Interviewer: What is the target, and where is the site?

Designer: It is tubulin-specific chaperone A from Schizosaccharomyces pombe. The site spans a helical surface and a loop near the C-terminus. Every structure and binding outcome here is computed rather than measured.

Interviewer: The target sequence is: MSNTVRSLVIKTNVVKRIIKDVELAHIDINEAEKRVQSKIDNGEDSAEIEHQKFVLKKHLEALPDALVRLRNATNDLESISSDSAYEGTPELEQANEYLEKAKEVIEKEQTNFPTNGYH

The starting nanobody is: EVQLVESGGGLVKPGGSLRLSCAASGFTSNLLAMAWFRQAPGKEREFVSAIILGVLTYYVDSVKGRFTISRDNAKNSLYLQMNSLRAEDTAVYYCAANKSVRVGPGAIAYWGQGTLVTVSS

Predicted starting complex, target first:
Amino acid sequence: MSNTVRSLVIKTNVVKRIIKDVELAHIDINEAEKRVQSKIDNGEDSAEIEHQKFVLKKHLEALPDALVRLRNATNDLESISSDSAYEGTPELEQANEYLEKAKEVIEKEQTNFPTNGYH
Amino acid sequence: EVQLVESGGGLVKPGGSLRLSCAASGFTSNLLAMAWFRQAPGKEREFVSAIILGVLTYYVDSVKGRFTISRDNAKNSLYLQMNSLRAEDTAVYYCAANKSVRVGPGAIAYWGQGTLVTVSS
């Protein structure tokens, strides 16, 4: 593997890992939100509901950092992927696959959390 | 069902201030997020600010440092303090709420009718 192809593989794997981090953050948010709503619906103790809101808040606070990292990693991968030296390589095909997946993740996030509104 | 009613819009000169209010009625204890959106003539509705779980605040970059969102759970009310107003802030402002912490425009469950803010010399 040449130095330039190695960089492509490394940057692809960075994007892949951050996509997983965003996905896991959303799973944690969804599950914590369900617990909060269920406890409200069941009329549970207010201290317990506030505790579950605190747990939900912690999961929400993890998401902005992951999204900034995803955007940066995606831009970085896209920038190096334009080099004609990679044409026809399986490494470029995988990079393009994860570039597309990352763009879908970023677009879906804007549907739910406007990125311009994050701190 | 949840209903949202905005008030406080009006005509103000550049550099002026306005405070928008949104009264929420119905079952509001499970509203985990509330937000303000705005729509200028001929433009799409855009995000302005949100408050999530009563504590996490978000602002679009163009209003940071000028606008402040707050929520009074006891009064079931949402506020937007708008300072240093500019002509480009002219829009219909909409109160929004959700039982989810999601505040993107496609995720919002409840919308108010809007209140007009005009910033003009």

How do they meet?

Designer: Numbering each chain sequentially, the binder's CDR1 lies by target Q37 and I40, CDR2 by target K57 and L60, and CDR3 between target E33 and N112. Each design mutates the reference, meaning the best binder so far.

Interviewer: The variant with G106→D and A107→Q binds about as well as the start. True or false?

Designer: True, as predicted, so the reference stays. In CDR3, position 106 makes no lasting contact either way, and Q107 only grazes target T115 and H119. The pose shifts, gaining some loop packing but losing binder V103's backbone hydrogen bond to target N112.

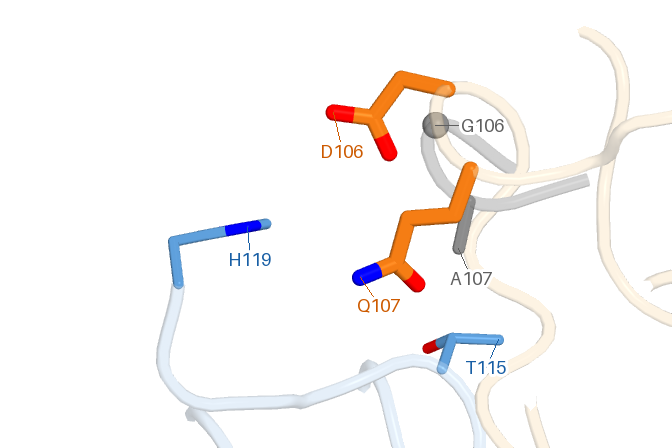
G106→D and A107→Q near target T115 and H119, with the old binder overlaid on the new pose, old side chains gray, new ones orange and target residues blue. In every panel, a dashed line is a polar contact in that particular model; some don't hold up in repeat predictions, and the text doesn't count them.

Interviewer: Does binding rise after Y58→R, R102→G and V103→I?

Designer: No, predicted binding stays flat, and none is kept. Binder R58 hydrogen-bonds to the backbone of target F113 and P114, where tyrosine lay along residues 117 to 119. That may offset CDR3's lost bonds to target H26, N30 and N112.

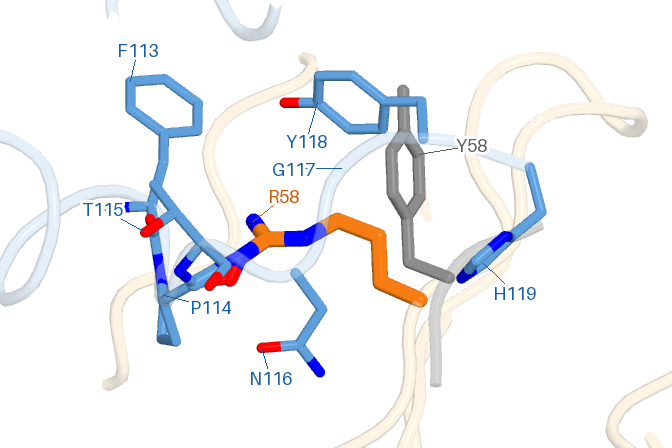
Y58→R beside target F113 through H119.

Interviewer: How is binding affected by R102→Y and A107→N?

Designer: Positively, in the prediction, and this becomes the reference. Arginine hydrogen-bonds to target H26 and N30 and leans on F113. Tyrosine keeps the H26 bond and nestles against H26, I29, N112 and F113, a partly nonpolar patch that plausibly suits a ring. Binder N107 only brushes target T111 and N112, though the two mutations' effects aren't separated.

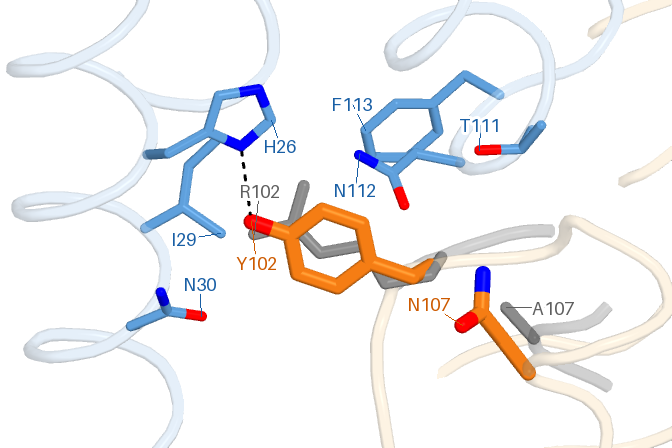
R102→Y and A107→N among target H26, I29, N112 and F113.

Interviewer: Is the variant with S29→K and A109→Q a weaker or stronger partner?

Designer: Slightly stronger, the prediction suggests, so both carry forward. In CDR1, lysine's long chain rests on target I40, which serine hardly reaches, and neighbouring binder N30 gains hydrogen bonds to target Q37 and D41. Binder position 109 stays out of contact.

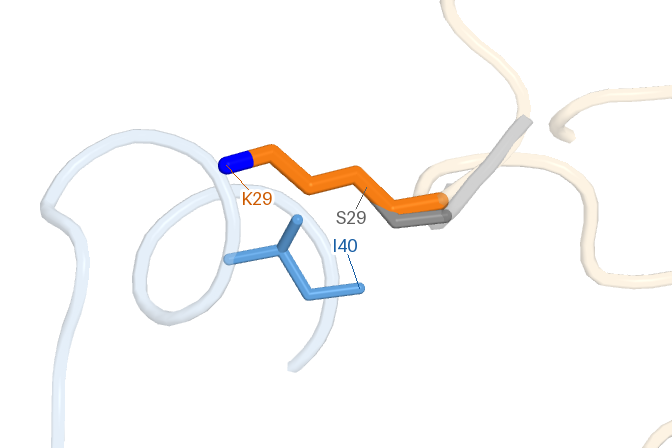
S29→K beside target I40.

Interviewer: With N30→T and S100→K, binding about equals the reference's. True or false?

Designer: True, as modelled, so neither is kept. Threonine retains the backbone bond to target Q37 but loses asparagine's side-chain bonds to Q37 and D41. In CDR3, lysine replaces serine's hydrogen bond to target E33 with a salt bridge, possibly compensating.

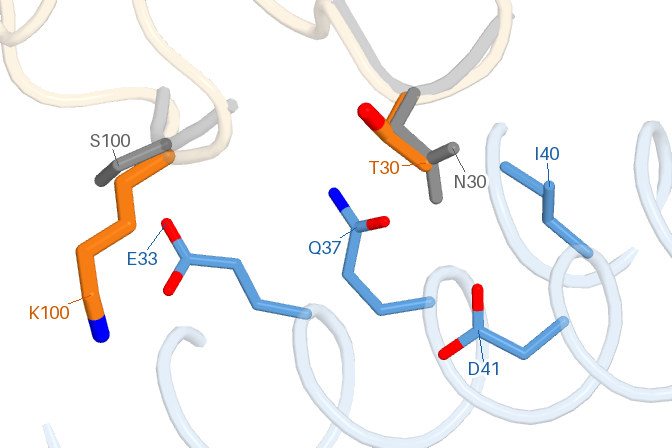
N30→T and S100→K near target E33, Q37 and D41.

Interviewer: Tell me whether binding rises after I52→L and P105→E.

Designer: No, computed binding is level, and the reference stands. In CDR2, residue 52 moves from target F113 to L60, swapping one hydrophobic contact for another. Glutamate at 105 gives up only proline's faint contact with target T111 and P114.

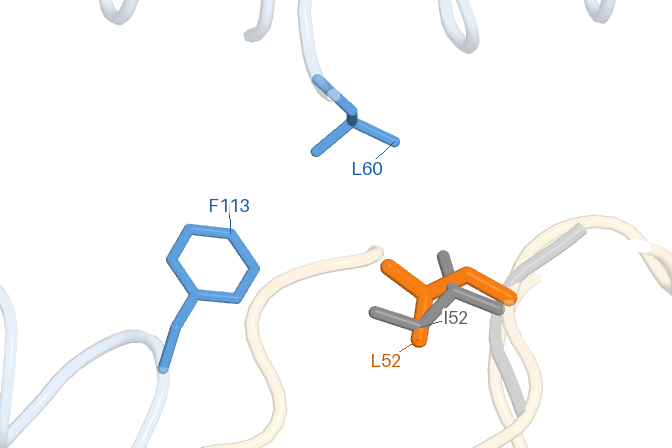
I52→L with target L60 and F113.

Interviewer: What do K29→D, N30→S and Y102→R do to binding?

Designer: They lower it, in the prediction. Aspartate scarcely reaches target I40, and serine loses the side-chain bonds to target Q37 and D41. Arginine bonds to target H26 and N30 but lacks tyrosine's packing against H26 and I29. Any of these could contribute.

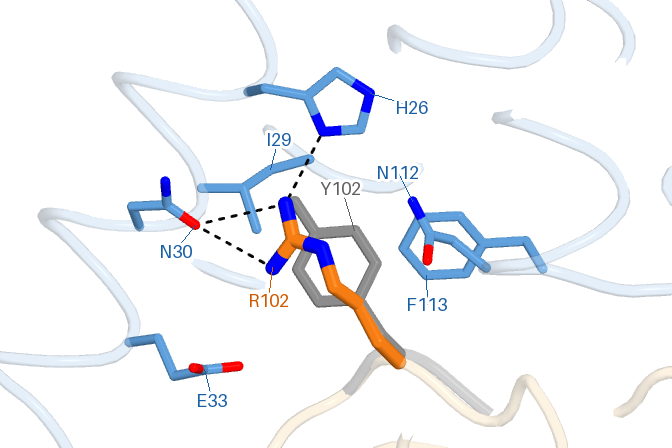
Y102→R among target H26, I29, N30 and F113.

Interviewer: Do K29→P and L32→I make a weaker or stronger partner?

Designer: Apparently neither, as modelled, so the reference is unchanged. Both CDR1 positions loosen, 29 from target I40 and 32 from target E33 and V36. Binder F27 settles onto I40, perhaps making up the difference.

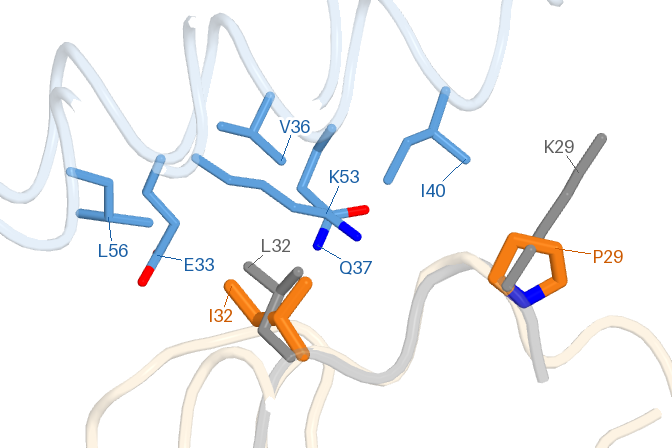
K29→P and L32→I near target E33, V36 and I40.

Interviewer: The variant with S100→K and Y102→H matches the reference. True or false?

Designer: False; it is predicted to bind worse. Lysine again forms a salt bridge with target E33. Histidine keeps contact with target N112 and F113 but loses H26 and I29. Since K100 is tolerated in an earlier design, the smaller ring is the likelier cause.

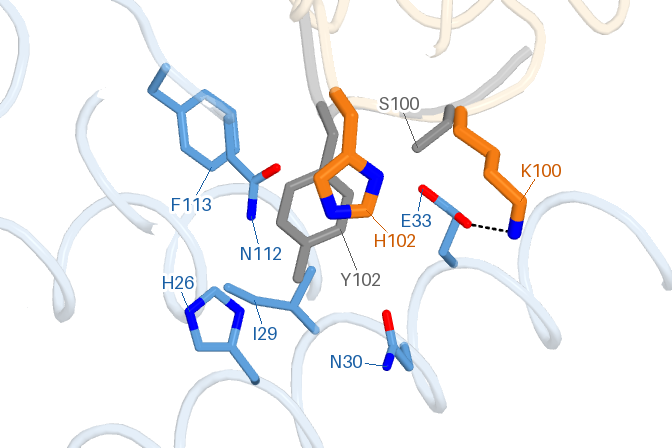
S100→K and Y102→H near target H26, I29 and E33.

Interviewer: Does binding rise after K29→S, Y102→R and N107→E?

Designer: No, predicted binding falls. Serine largely lets go of target I40, and binder N30 loses its side-chain bonds to target Q37 and D41. Arginine again lacks the ring's packing against target H26 and I29, while glutamate drops asparagine's light touch on T111 and N112.

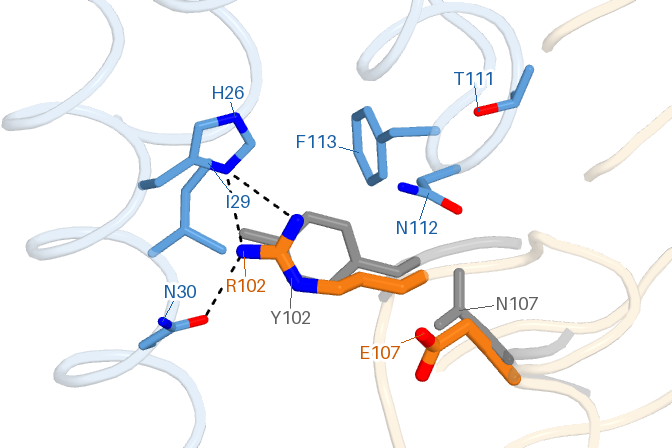
Y102→R and N107→E near target H26, I29, T111 and N112.

Interviewer: How does binding respond to V101→H, Y102→N and V103→H?

Designer: Very negatively, by prediction. Binder H101 gains a bond to target E33 and contact with I29 but leaves target L56, and H103 loses valine's backbone bond to target N112. Asparagine merely skims N112 and F113. Three polar replacements probably fit this partly hydrophobic surface poorly.

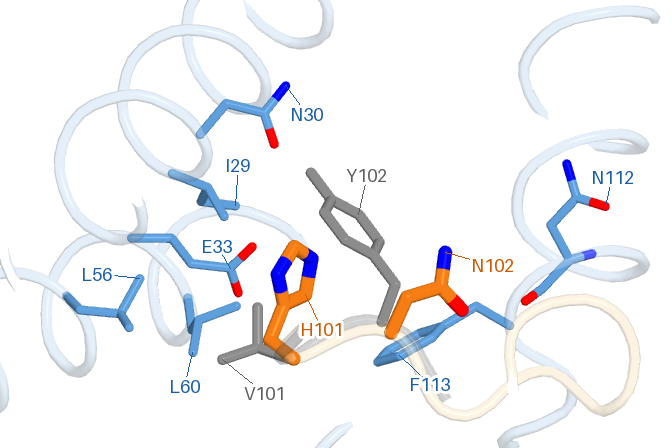
V101→H and Y102→N among target I29, E33, L56, L60 and F113.

Interviewer: Is the design with N30→S, L56→I and N98→T weaker or stronger?

Designer: Slightly stronger, it appears from the model, and it becomes the reference. Serine keeps only the backbone bond to target Q37. Isoleucine holds target K57 and L60 but drops E61, and binder position 98 remains out of contact. Binder Y58 gains packing against target F113, but the contacts don't clearly explain the improvement.

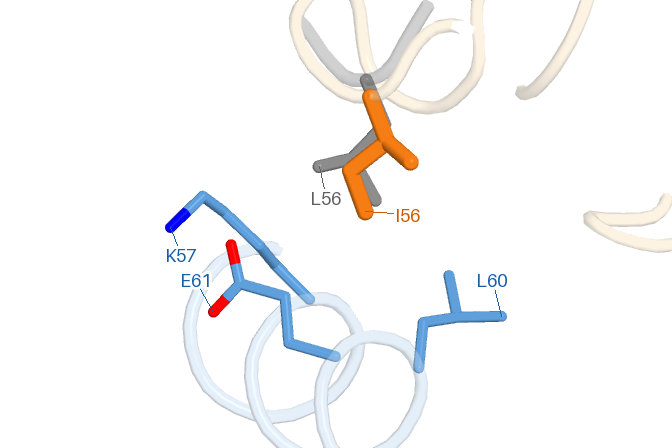
L56→I beside target K57, L60 and E61.

Interviewer: S30→N with P105→W leaves binding about equal. True or false?

Designer: True, in the prediction, so neither carries forward. Asparagine restores the bonds to target Q37 and D41, while tryptophan trades a glancing contact with target P114 for one with T111. Those extra bonds seem to add little, perhaps because water competes for them.

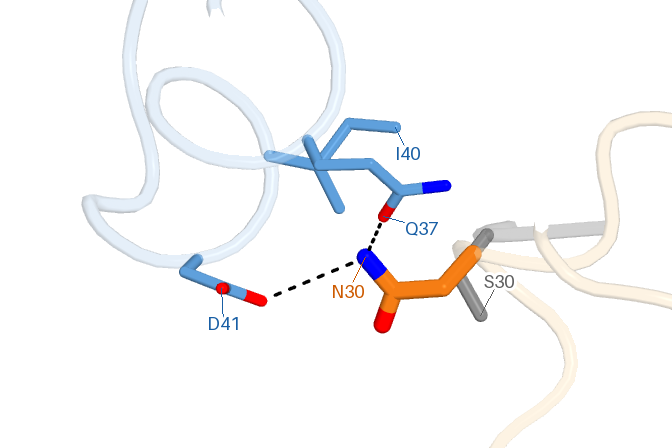
S30→N near target Q37, I40 and D41.

Interviewer: Tell me whether binding rises after L53→Y and Y58→I.

Designer: No, computed binding falls sharply. In CDR2, the bulkier Y53 leaves target K57 and reaches V36, Q37 and I40. Residue 58 moves from target F113 and T115 to Y118 and H119. The pose shifts and other CDR1 and CDR2 contacts break, suggesting the new ones cost the overall fit.

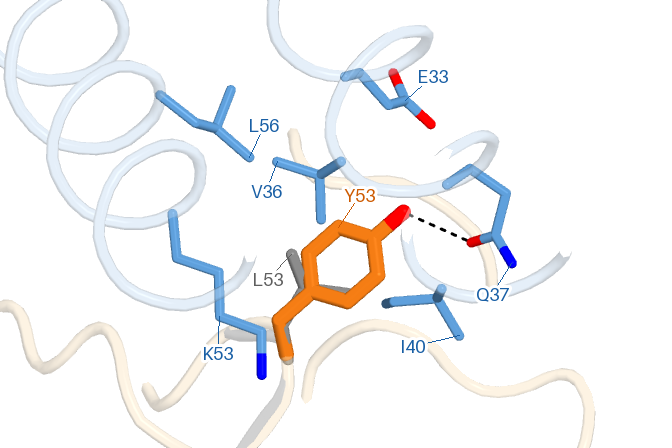
L53→Y near target V36, Q37, I40 and K53, with the old binder overlaid on the new pose.

Interviewer: How is binding affected by K29→D and Y102→R?

Designer: Negatively, as modelled. Residue 29 only grazes target I40 and K53 with either side chain. Arginine adds a bond to target N30 but surrenders packing against H26 and I29. That loss seems the likelier cause, though the charge reversal may matter too.

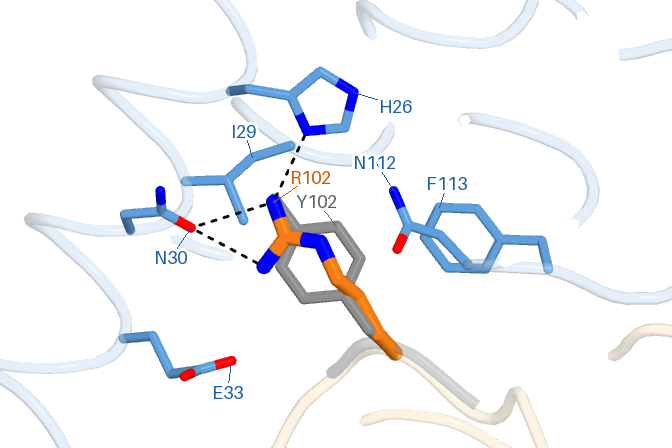
Y102→R beside target H26, I29, N30 and N112.

Interviewer: Do K29→Y and Y102→L give a weaker or stronger partner?

Designer: Weaker, the prediction indicates. Binder Y29 gains packing against target I40 and I49. Leucine retains target N112 and F113 but loses I29 and H26, hydrogen bond included, so hydrophobicity alone seems insufficient at 102.

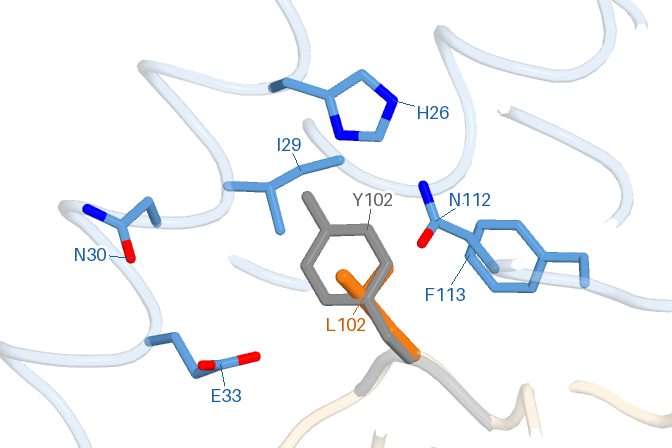
Y102→L among target H26, I29, N112 and F113.

Interviewer: The variant with Y102→G and G104→A binds about as well as the reference. True or false?

Designer: False; it is predicted to bind far worse. Glycine vacates tyrosine's patch, and binder residues 103 and 104 both lose their backbone bonds to target N112. Alanine may hinder a turn that glycine allows, but its share isn't isolated.

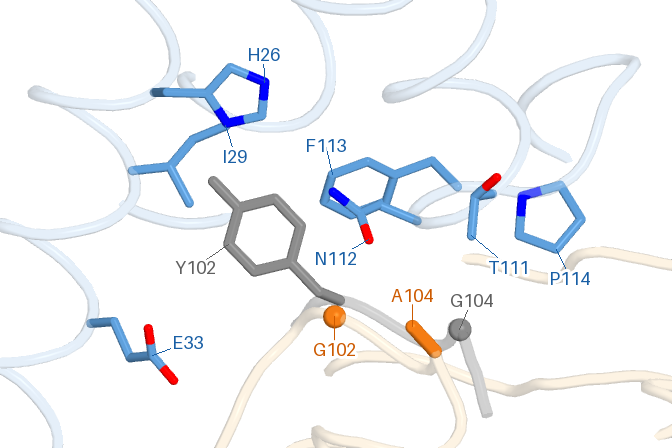
Y102→G and G104→A near target H26, I29, N112 and F113.

Interviewer: Which design is best overall?

Designer: The one carrying S29→K, N30→S, L56→I, N98→T, R102→Y, A107→N and A109→Q. It is predicted to bind far better than the start, with a confidently modelled interface.

Its sequence is: EVQLVESGGGLVKPGGSLRLSCAASGFTKSLLAMAWFRQAPGKEREFVSAIILGVITYYVDSVKGRFTISRDNAKNSLYLQMNSLRAEDTAVYYCAATKSVYVGPGNIQYWGQGTLVTVSS

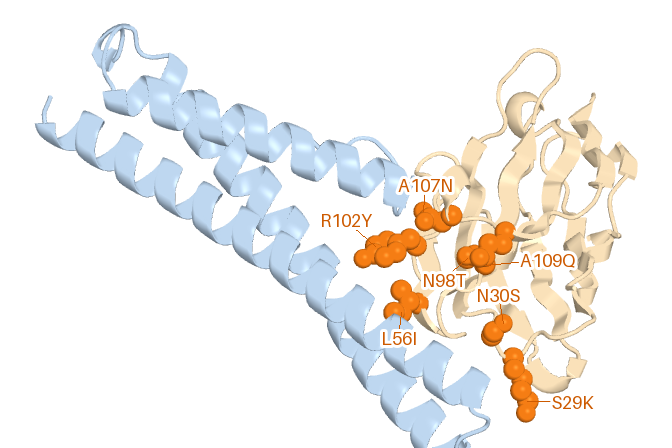
The final complex, with the target pale blue, the binder pale orange and side chains differing from the start as orange spheres.

Interviewer: What does this target want from a binder?

Designer: The predictions favor tyrosine at binder 102, bonding to target H26 and covering I29, N112 and F113. Around it, they favor S100 and V101 bonding to target E33, and V103 and G104 pairing with the backbone of target N112.

In CDR2, they favor aliphatic side chains at 53, 55 and 56 along the target helix from K53 to L60, with binder I52 and Y58 against target F113. CDR1 is more tolerant: serine, threonine and asparagine at 30 all keep the backbone bond to target Q37.

They disfavor replacing Y102, making 101 to 103 all polar, or pairing tyrosine at 53 with isoleucine at 58. Because every design combines mutations, each single-position preference remains an inference.